Client: My target is a DNA-binding protein from Bacillus: MMKVLLREDIANRWAVSVERIQELVARDPIFPKPYMILLSEENLYLETDIIAYEMLHVELTRVYIRGRNLRSFL

The starting nanobody is: ELQLVESGGGLVQAGGSLTVSCAASGFTLSNAYNGWSRQAPGKERELVAAISTSGKTSYADTVKGRFTISRDNAKNTLYLQMNSLKPEDTAMYYCAALFRDPDDPSGTVYLYWGQGTQVTVSG

Modelled complex:
Amino acid sequence: MMKVLLREDIANRWAVSVERIQELVARDPIFPKPYMILLSEENLYLETDIIAYEMLHVELTRVYIRGRNLRSFL
Amino acid sequence: ELQLVESGGGLVQAGGSLTVSCAASGFTLSNAYNGWSRQAPGKERELVAAISTSGKTSYADTVKGRFTISRDNAKNTLYLQMNSLKPEDTAMYYCAALFRDPDDPSGTVYLYWGQGTQVTVSG
């Protein structure tokens, strides 16, 4: 079992548009590579890779915590 | 407990046909995006067929026209009918399900694989 996210899930997680995610994927060379590309050409990302990316980007951490009421605990 | 159990693999001659099955327990297959992948020794795992929650099917170019994915919702079972088999179709075939836990507020999707069933095409 693996926890994965589609682009729409990342967009919802960060409270941004899917278009913003597509822009980020194109511009940021350290944005996670997809774990798998579905036959529909939809990208799957490992949640662990997304969490690692969030640790590098404080602005995403604040939005994620505030929007989800999830624990960012240390 | 969530399980995917493949069966129906075996040895078949080139040009032959074989159907592999995937029985799901602990969740409803029709609520998930389902698929079949395969992995031959020394190669990367590749997706070969998929069926959406609405029943839309998709196939890799390497198997299109030869393989048919289907789902029996009453039996909670996924099938892959393989016709015109070639030696290059020899692989471990894995059933997969992508499903969303409705109680998980994170929006995370779960990807499950079965243990696989071996298909060997001789000749």

Where do they meet?

Consultant: Mainly on the target's strands, around M2 to L5, Y35 to L38, and L44. Numbering runs sequentially along each chain, without an antibody scheme. In the binder's CDR3, V109 and L111 form backbone hydrogen bonds with target V4 and M2, while CDR2 and the framework rest against target M36, L38 and L39. Every structure and effect here is computed, with nothing measured in a lab.

Client: What does R100N in CDR3 do?

Consultant: It is expected to reduce affinity. Binder R100 forms salt bridges with target E8 and D9, and with asparagine the nanobody has no reliable placement. A shorter, neutral side chain probably cannot serve this acidic patch.

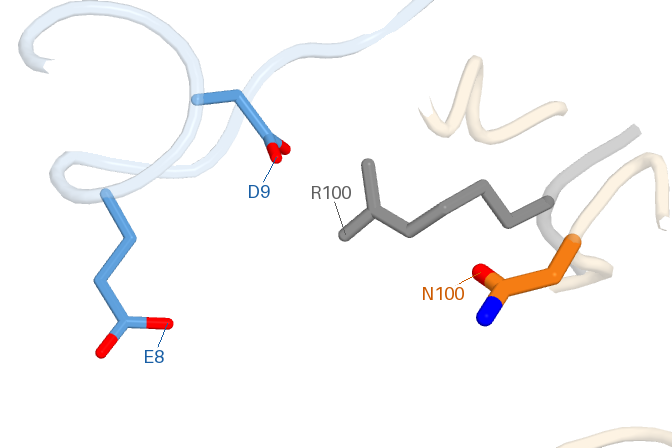
R100N beside target E8 and D9, with the old side chain gray, the new one orange and target residues blue. Here and below, any dashes link polar atoms that lie close in one sampled model; some don't hold up in repeat predictions, and the text doesn't count them.

Client: And L111D, in the same loop?

Consultant: That candidate is a far poorer predicted binder. The leucine nestles against target M2, V4 and Y35, whereas aspartate leaves the binding arrangement uncertain. Burying a charge among those largely nonpolar neighbours is likely costly.

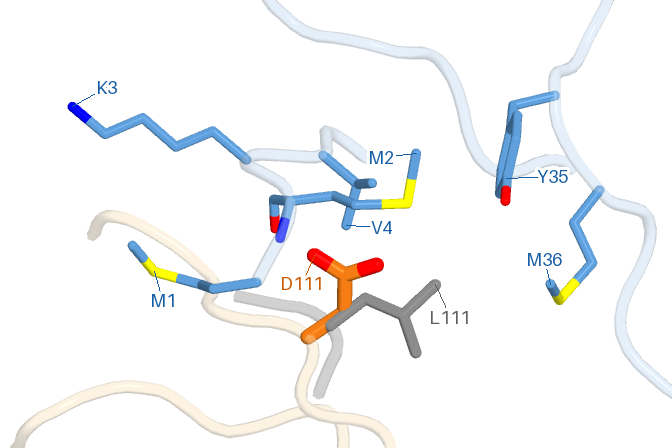
L111D laid onto the earlier design's pose, with target M2, V4 and Y35.

Client: How about S106D, also in CDR3?

Consultant: It is predicted to be harmless, with no gain. Serine has no consistent target contact, and aspartate makes a salt bridge with target R68. That attraction may only repay the cost of displacing water. The starting design remains the incumbent.

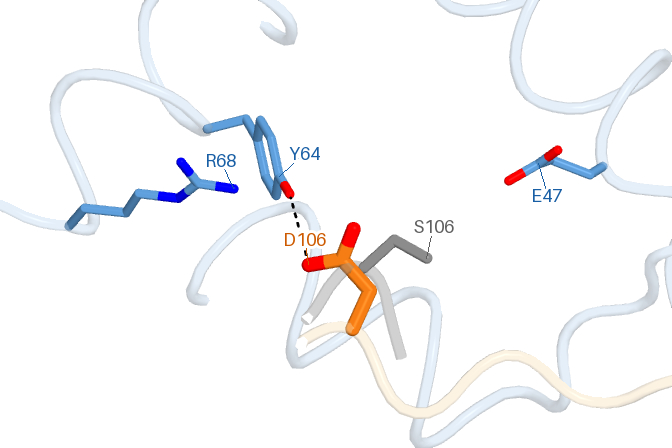
S106D with target E47, Y64 and R68.

Client: What happens with A50R in CDR2?

Consultant: The modelled interaction gets much weaker. Alanine only grazes target L39, and no dependable complex emerges with arginine. There may be too little room for a long, charged side chain.

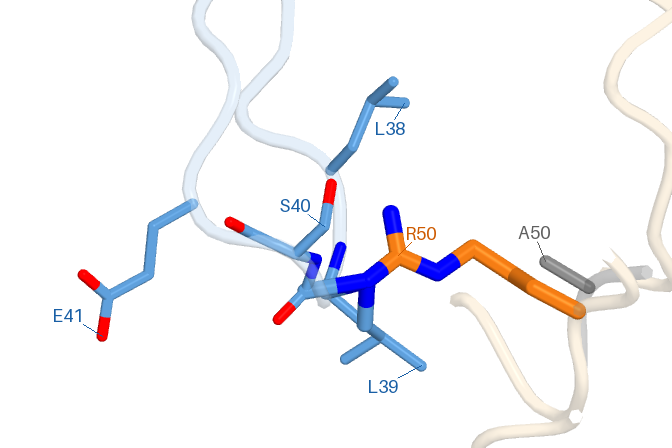
A50R with target L38, L39, S40 and E41.

Client: And S58G, further along CDR2?

Consultant: It is predicted to be harmful. Serine rests on target L39, while the glycine candidate cannot be placed with confidence. Glycine may give up that contact and loosen the backbone.

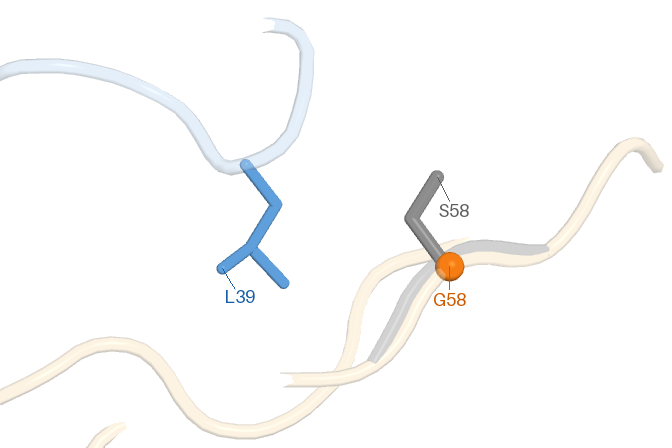
S58G laid onto the earlier design's pose, beside target L39.

Client: Back in CDR3, what about S106W?

Consultant: Expected affinity is about the same. Like serine, tryptophan finds no lasting contact with the target, so its large ring appears to go unused.

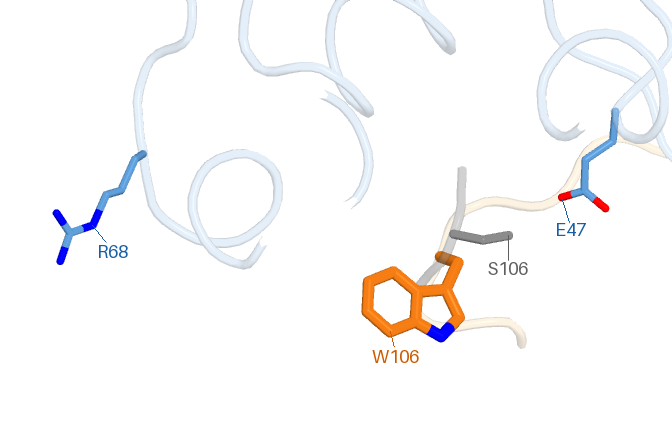
S106W with target E47 and R68.

Client: What does Y33M in CDR1 do?

Consultant: The modelled interaction holds roughly steady. Tyrosine brushes target L38, L39 and S40, and methionine brushes only L38. Such light contacts probably contribute little.

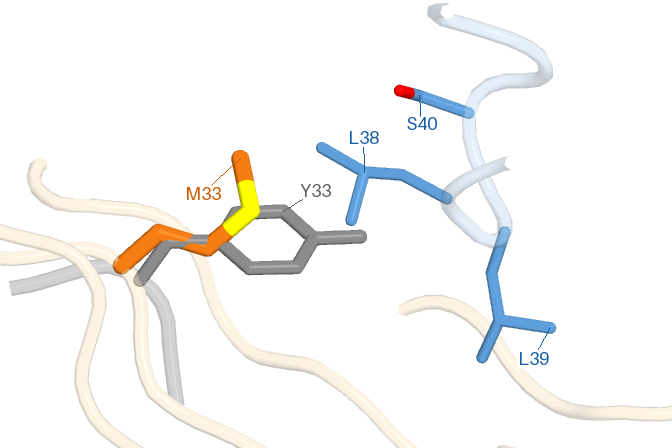
Y33M with target L38, L39 and S40.

Client: How does S58E fare?

Consultant: It is expected to enhance affinity. Glutamate keeps serine's contact with target L39 and also reaches S40, hydrogen bonding to its backbone. Together with the glycine result, this suggests that reach and a polar tip help here. The S58E candidate becomes the incumbent.

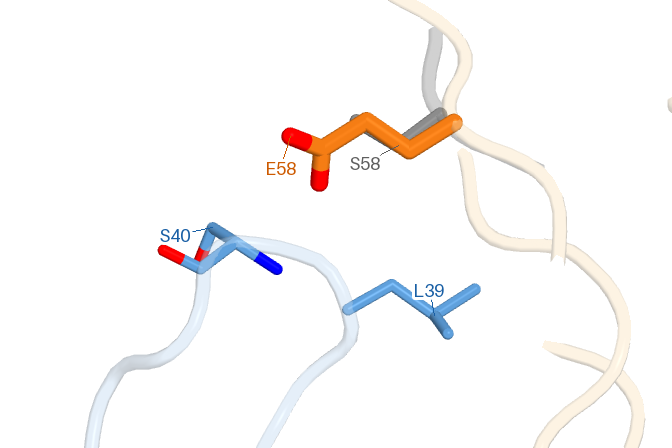
S58E with target L39 and S40.

Client: On that incumbent, what about Y110F in CDR3?

Consultant: It is an equally good predicted binder, or nearly so. Either ring lies against target M1 and K3, so the hydroxyl seems dispensable. Binder W113 gains a hydrogen bond to target Y35, without evident benefit. The change is not kept.

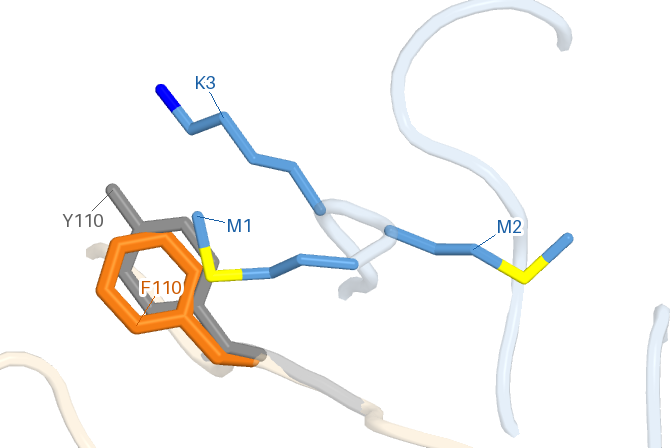
Y110F with target M1, M2 and K3.

Client: And L98V, near the start of CDR3?

Consultant: It is predicted to be neutral. Valine touches target L44 as leucine does. Hydrogen bonds appear from binder Y33 to the backbone of target L39 and from binder W113 to target Y35, but the incumbent stands.

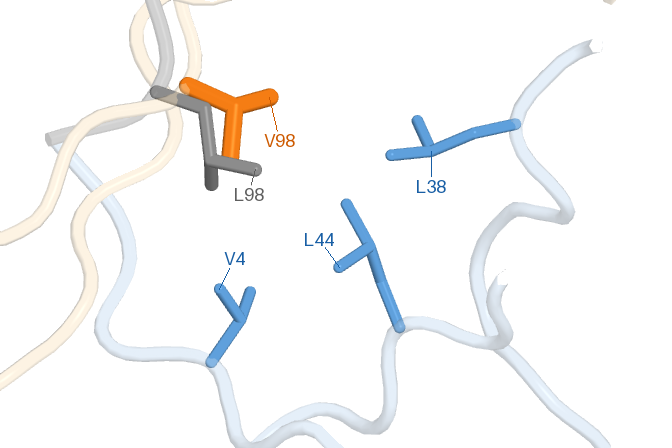
L98V with target V4, L38 and L44.

Client: What about V109L in CDR3?

Consultant: The modelled interaction gets stronger. Both residues pair with the backbone of target V4 and press against V4 and L6. Leucine may fill that hydrophobic patch more fully, though the contacts do not settle it. The bond from binder W113 to target Y35 appears too, but it also accompanies neutral changes. The incumbent is now S58E/V109L.

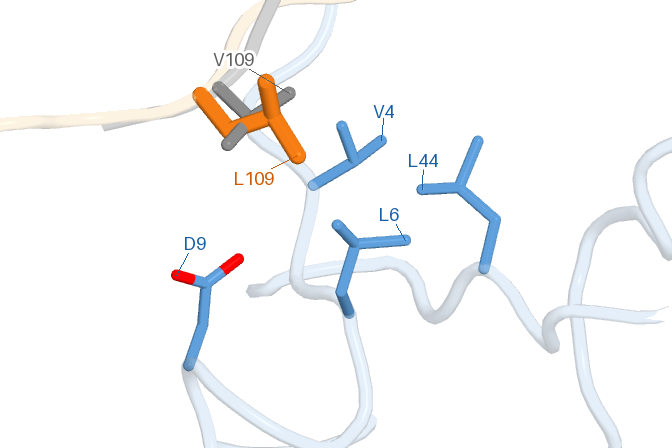
V109L with target V4, L6, D9 and L44.

Client: What does Y110D do?

Consultant: It is predicted to be helpful. Aspartate retains tyrosine's contacts with target M1 and K3 and adds a salt bridge to K3. Binder D104 also pairs with that lysine, and binder T108 settles against target L5 and E47, so the gain may involve the wider loop. The incumbent becomes S58E/V109L/Y110D.

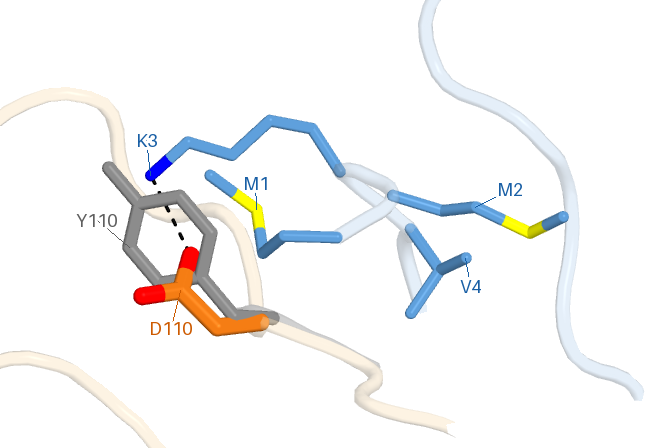
Y110D with target M1, M2, K3 and V4.

Client: And L109D?

Consultant: It is expected to reduce affinity sharply. Leucine sits on target V4 and L6, with its backbone bonded to V4, but aspartate yields no trustworthy binding geometry. As at binder position 111, a charge probably suits the hydrophobic surface badly.

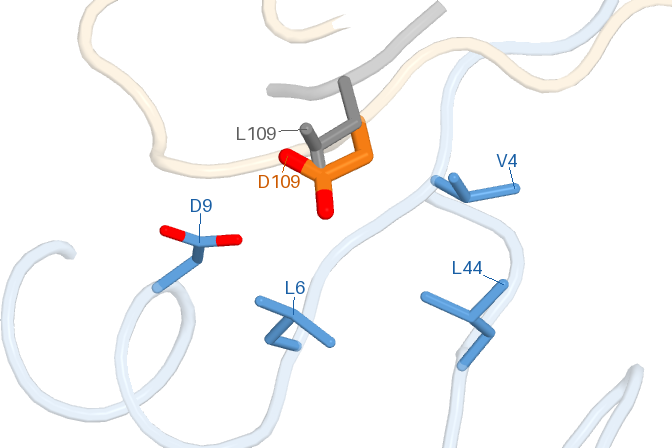
L109D laid onto the earlier design's pose, with target V4, L6, D9 and L44.

Client: How about D110I?

Consultant: Predicted affinity hardly moves. Isoleucine keeps the contact with target M1 but leaves K3. The contacts recently gained by binder D104 and T108 also go, while binder D101 forms a salt bridge with target K3. A charge at 110 therefore seems optional, perhaps because another acidic residue can take over. The incumbent keeps D110.

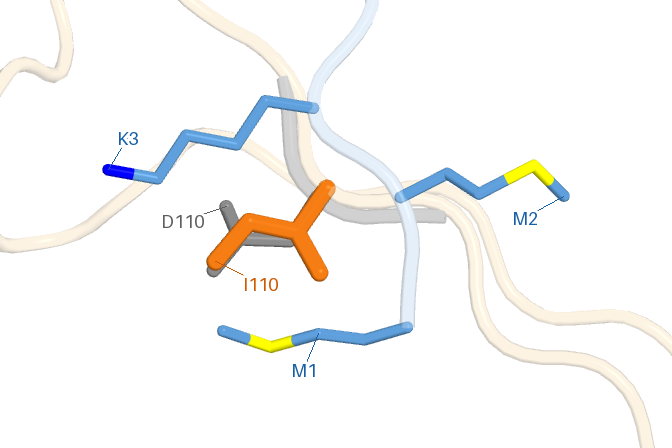
D110I with target M1, M2 and K3.

Client: What happens with L111V?

Consultant: That candidate is a poorer predicted binder. In the incumbent, leucine touches target M2, V4, Y35 and M36. Valine preserves the backbone bond to M2 but packs only against V4, apparently too short to span the pocket.

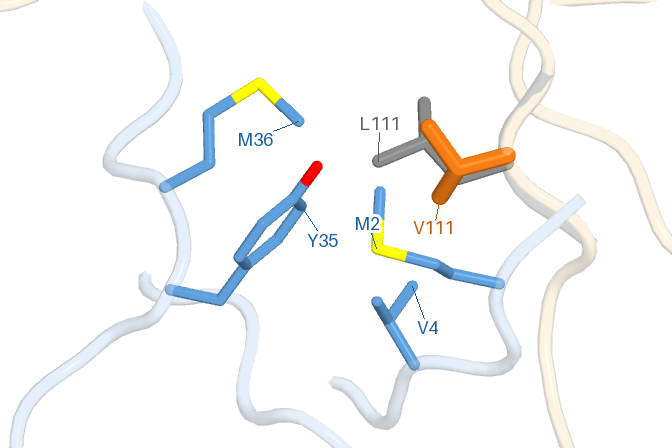
L111V with target M2, V4, Y35 and M36.

Client: And L111Y?

Consultant: The modelled interaction gets weaker. Tyrosine keeps leucine's backbone bond and packing partners, but the framework contacts shift. Binder W113 loses its hydrogen bond to target Y35 and its contact with M36, touching M2 instead, while binder L47 meets M36. The larger ring may be crowding W113.

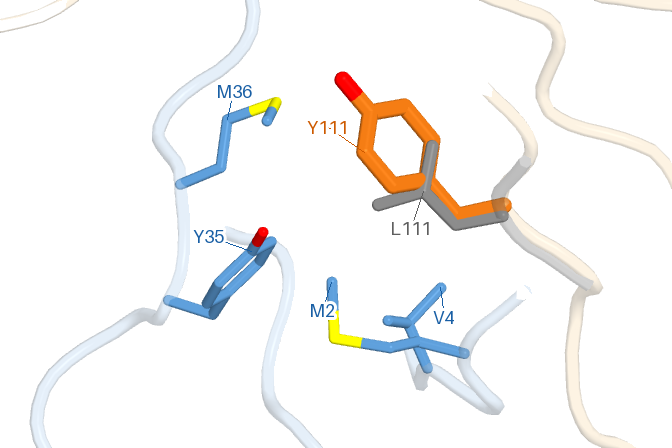
L111Y with target M2, V4, Y35 and M36.

Client: Which candidate is best overall?

Consultant: S58E/V109L/Y110D, a far better predicted binder than the start, with a confidently modelled interface. Its sequence is: ELQLVESGGGLVQAGGSLTVSCAASGFTLSNAYNGWSRQAPGKERELVAAISTSGKTEYADTVKGRFTISRDNAKNTLYLQMNSLKPEDTAMYYCAALFRDPDDPSGTLDLYWGQGTQVTVSG

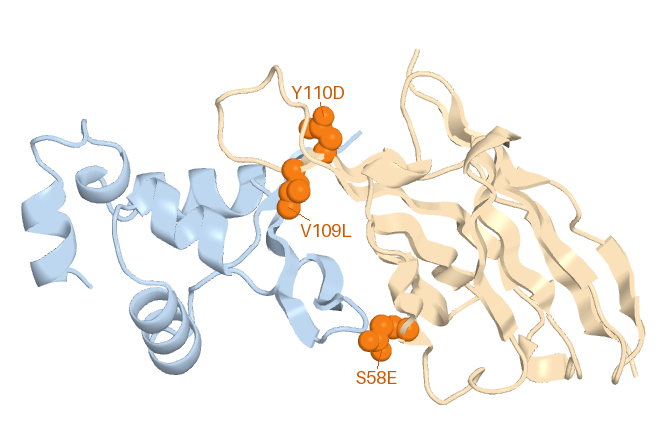
The whole final complex, with the target pale blue, the binder pale orange and the S58E/V109L/Y110D side chains as orange spheres.

Client: So what does this target want from a binder?

Consultant: The predictions favor a CDR3 that pairs with the backbone of target V4 and M2 through positions 109 and 111, with leucine the best residue tried at both. Between them, aspartate or isoleucine at 110 looks preferable to an aromatic ring, and in each case an acidic loop residue meets target K3. They also favor binder R100 facing target D9, and glutamate at binder position 58 beside target L39. Binder positions 33, 98 and 106 tolerate the changes tried, without predicted gain. In the binder, the predictions argue against asparagine at 100, glycine at 58, and valine or tyrosine at 111, and most strongly against arginine at 50 or aspartate at 109 or 111.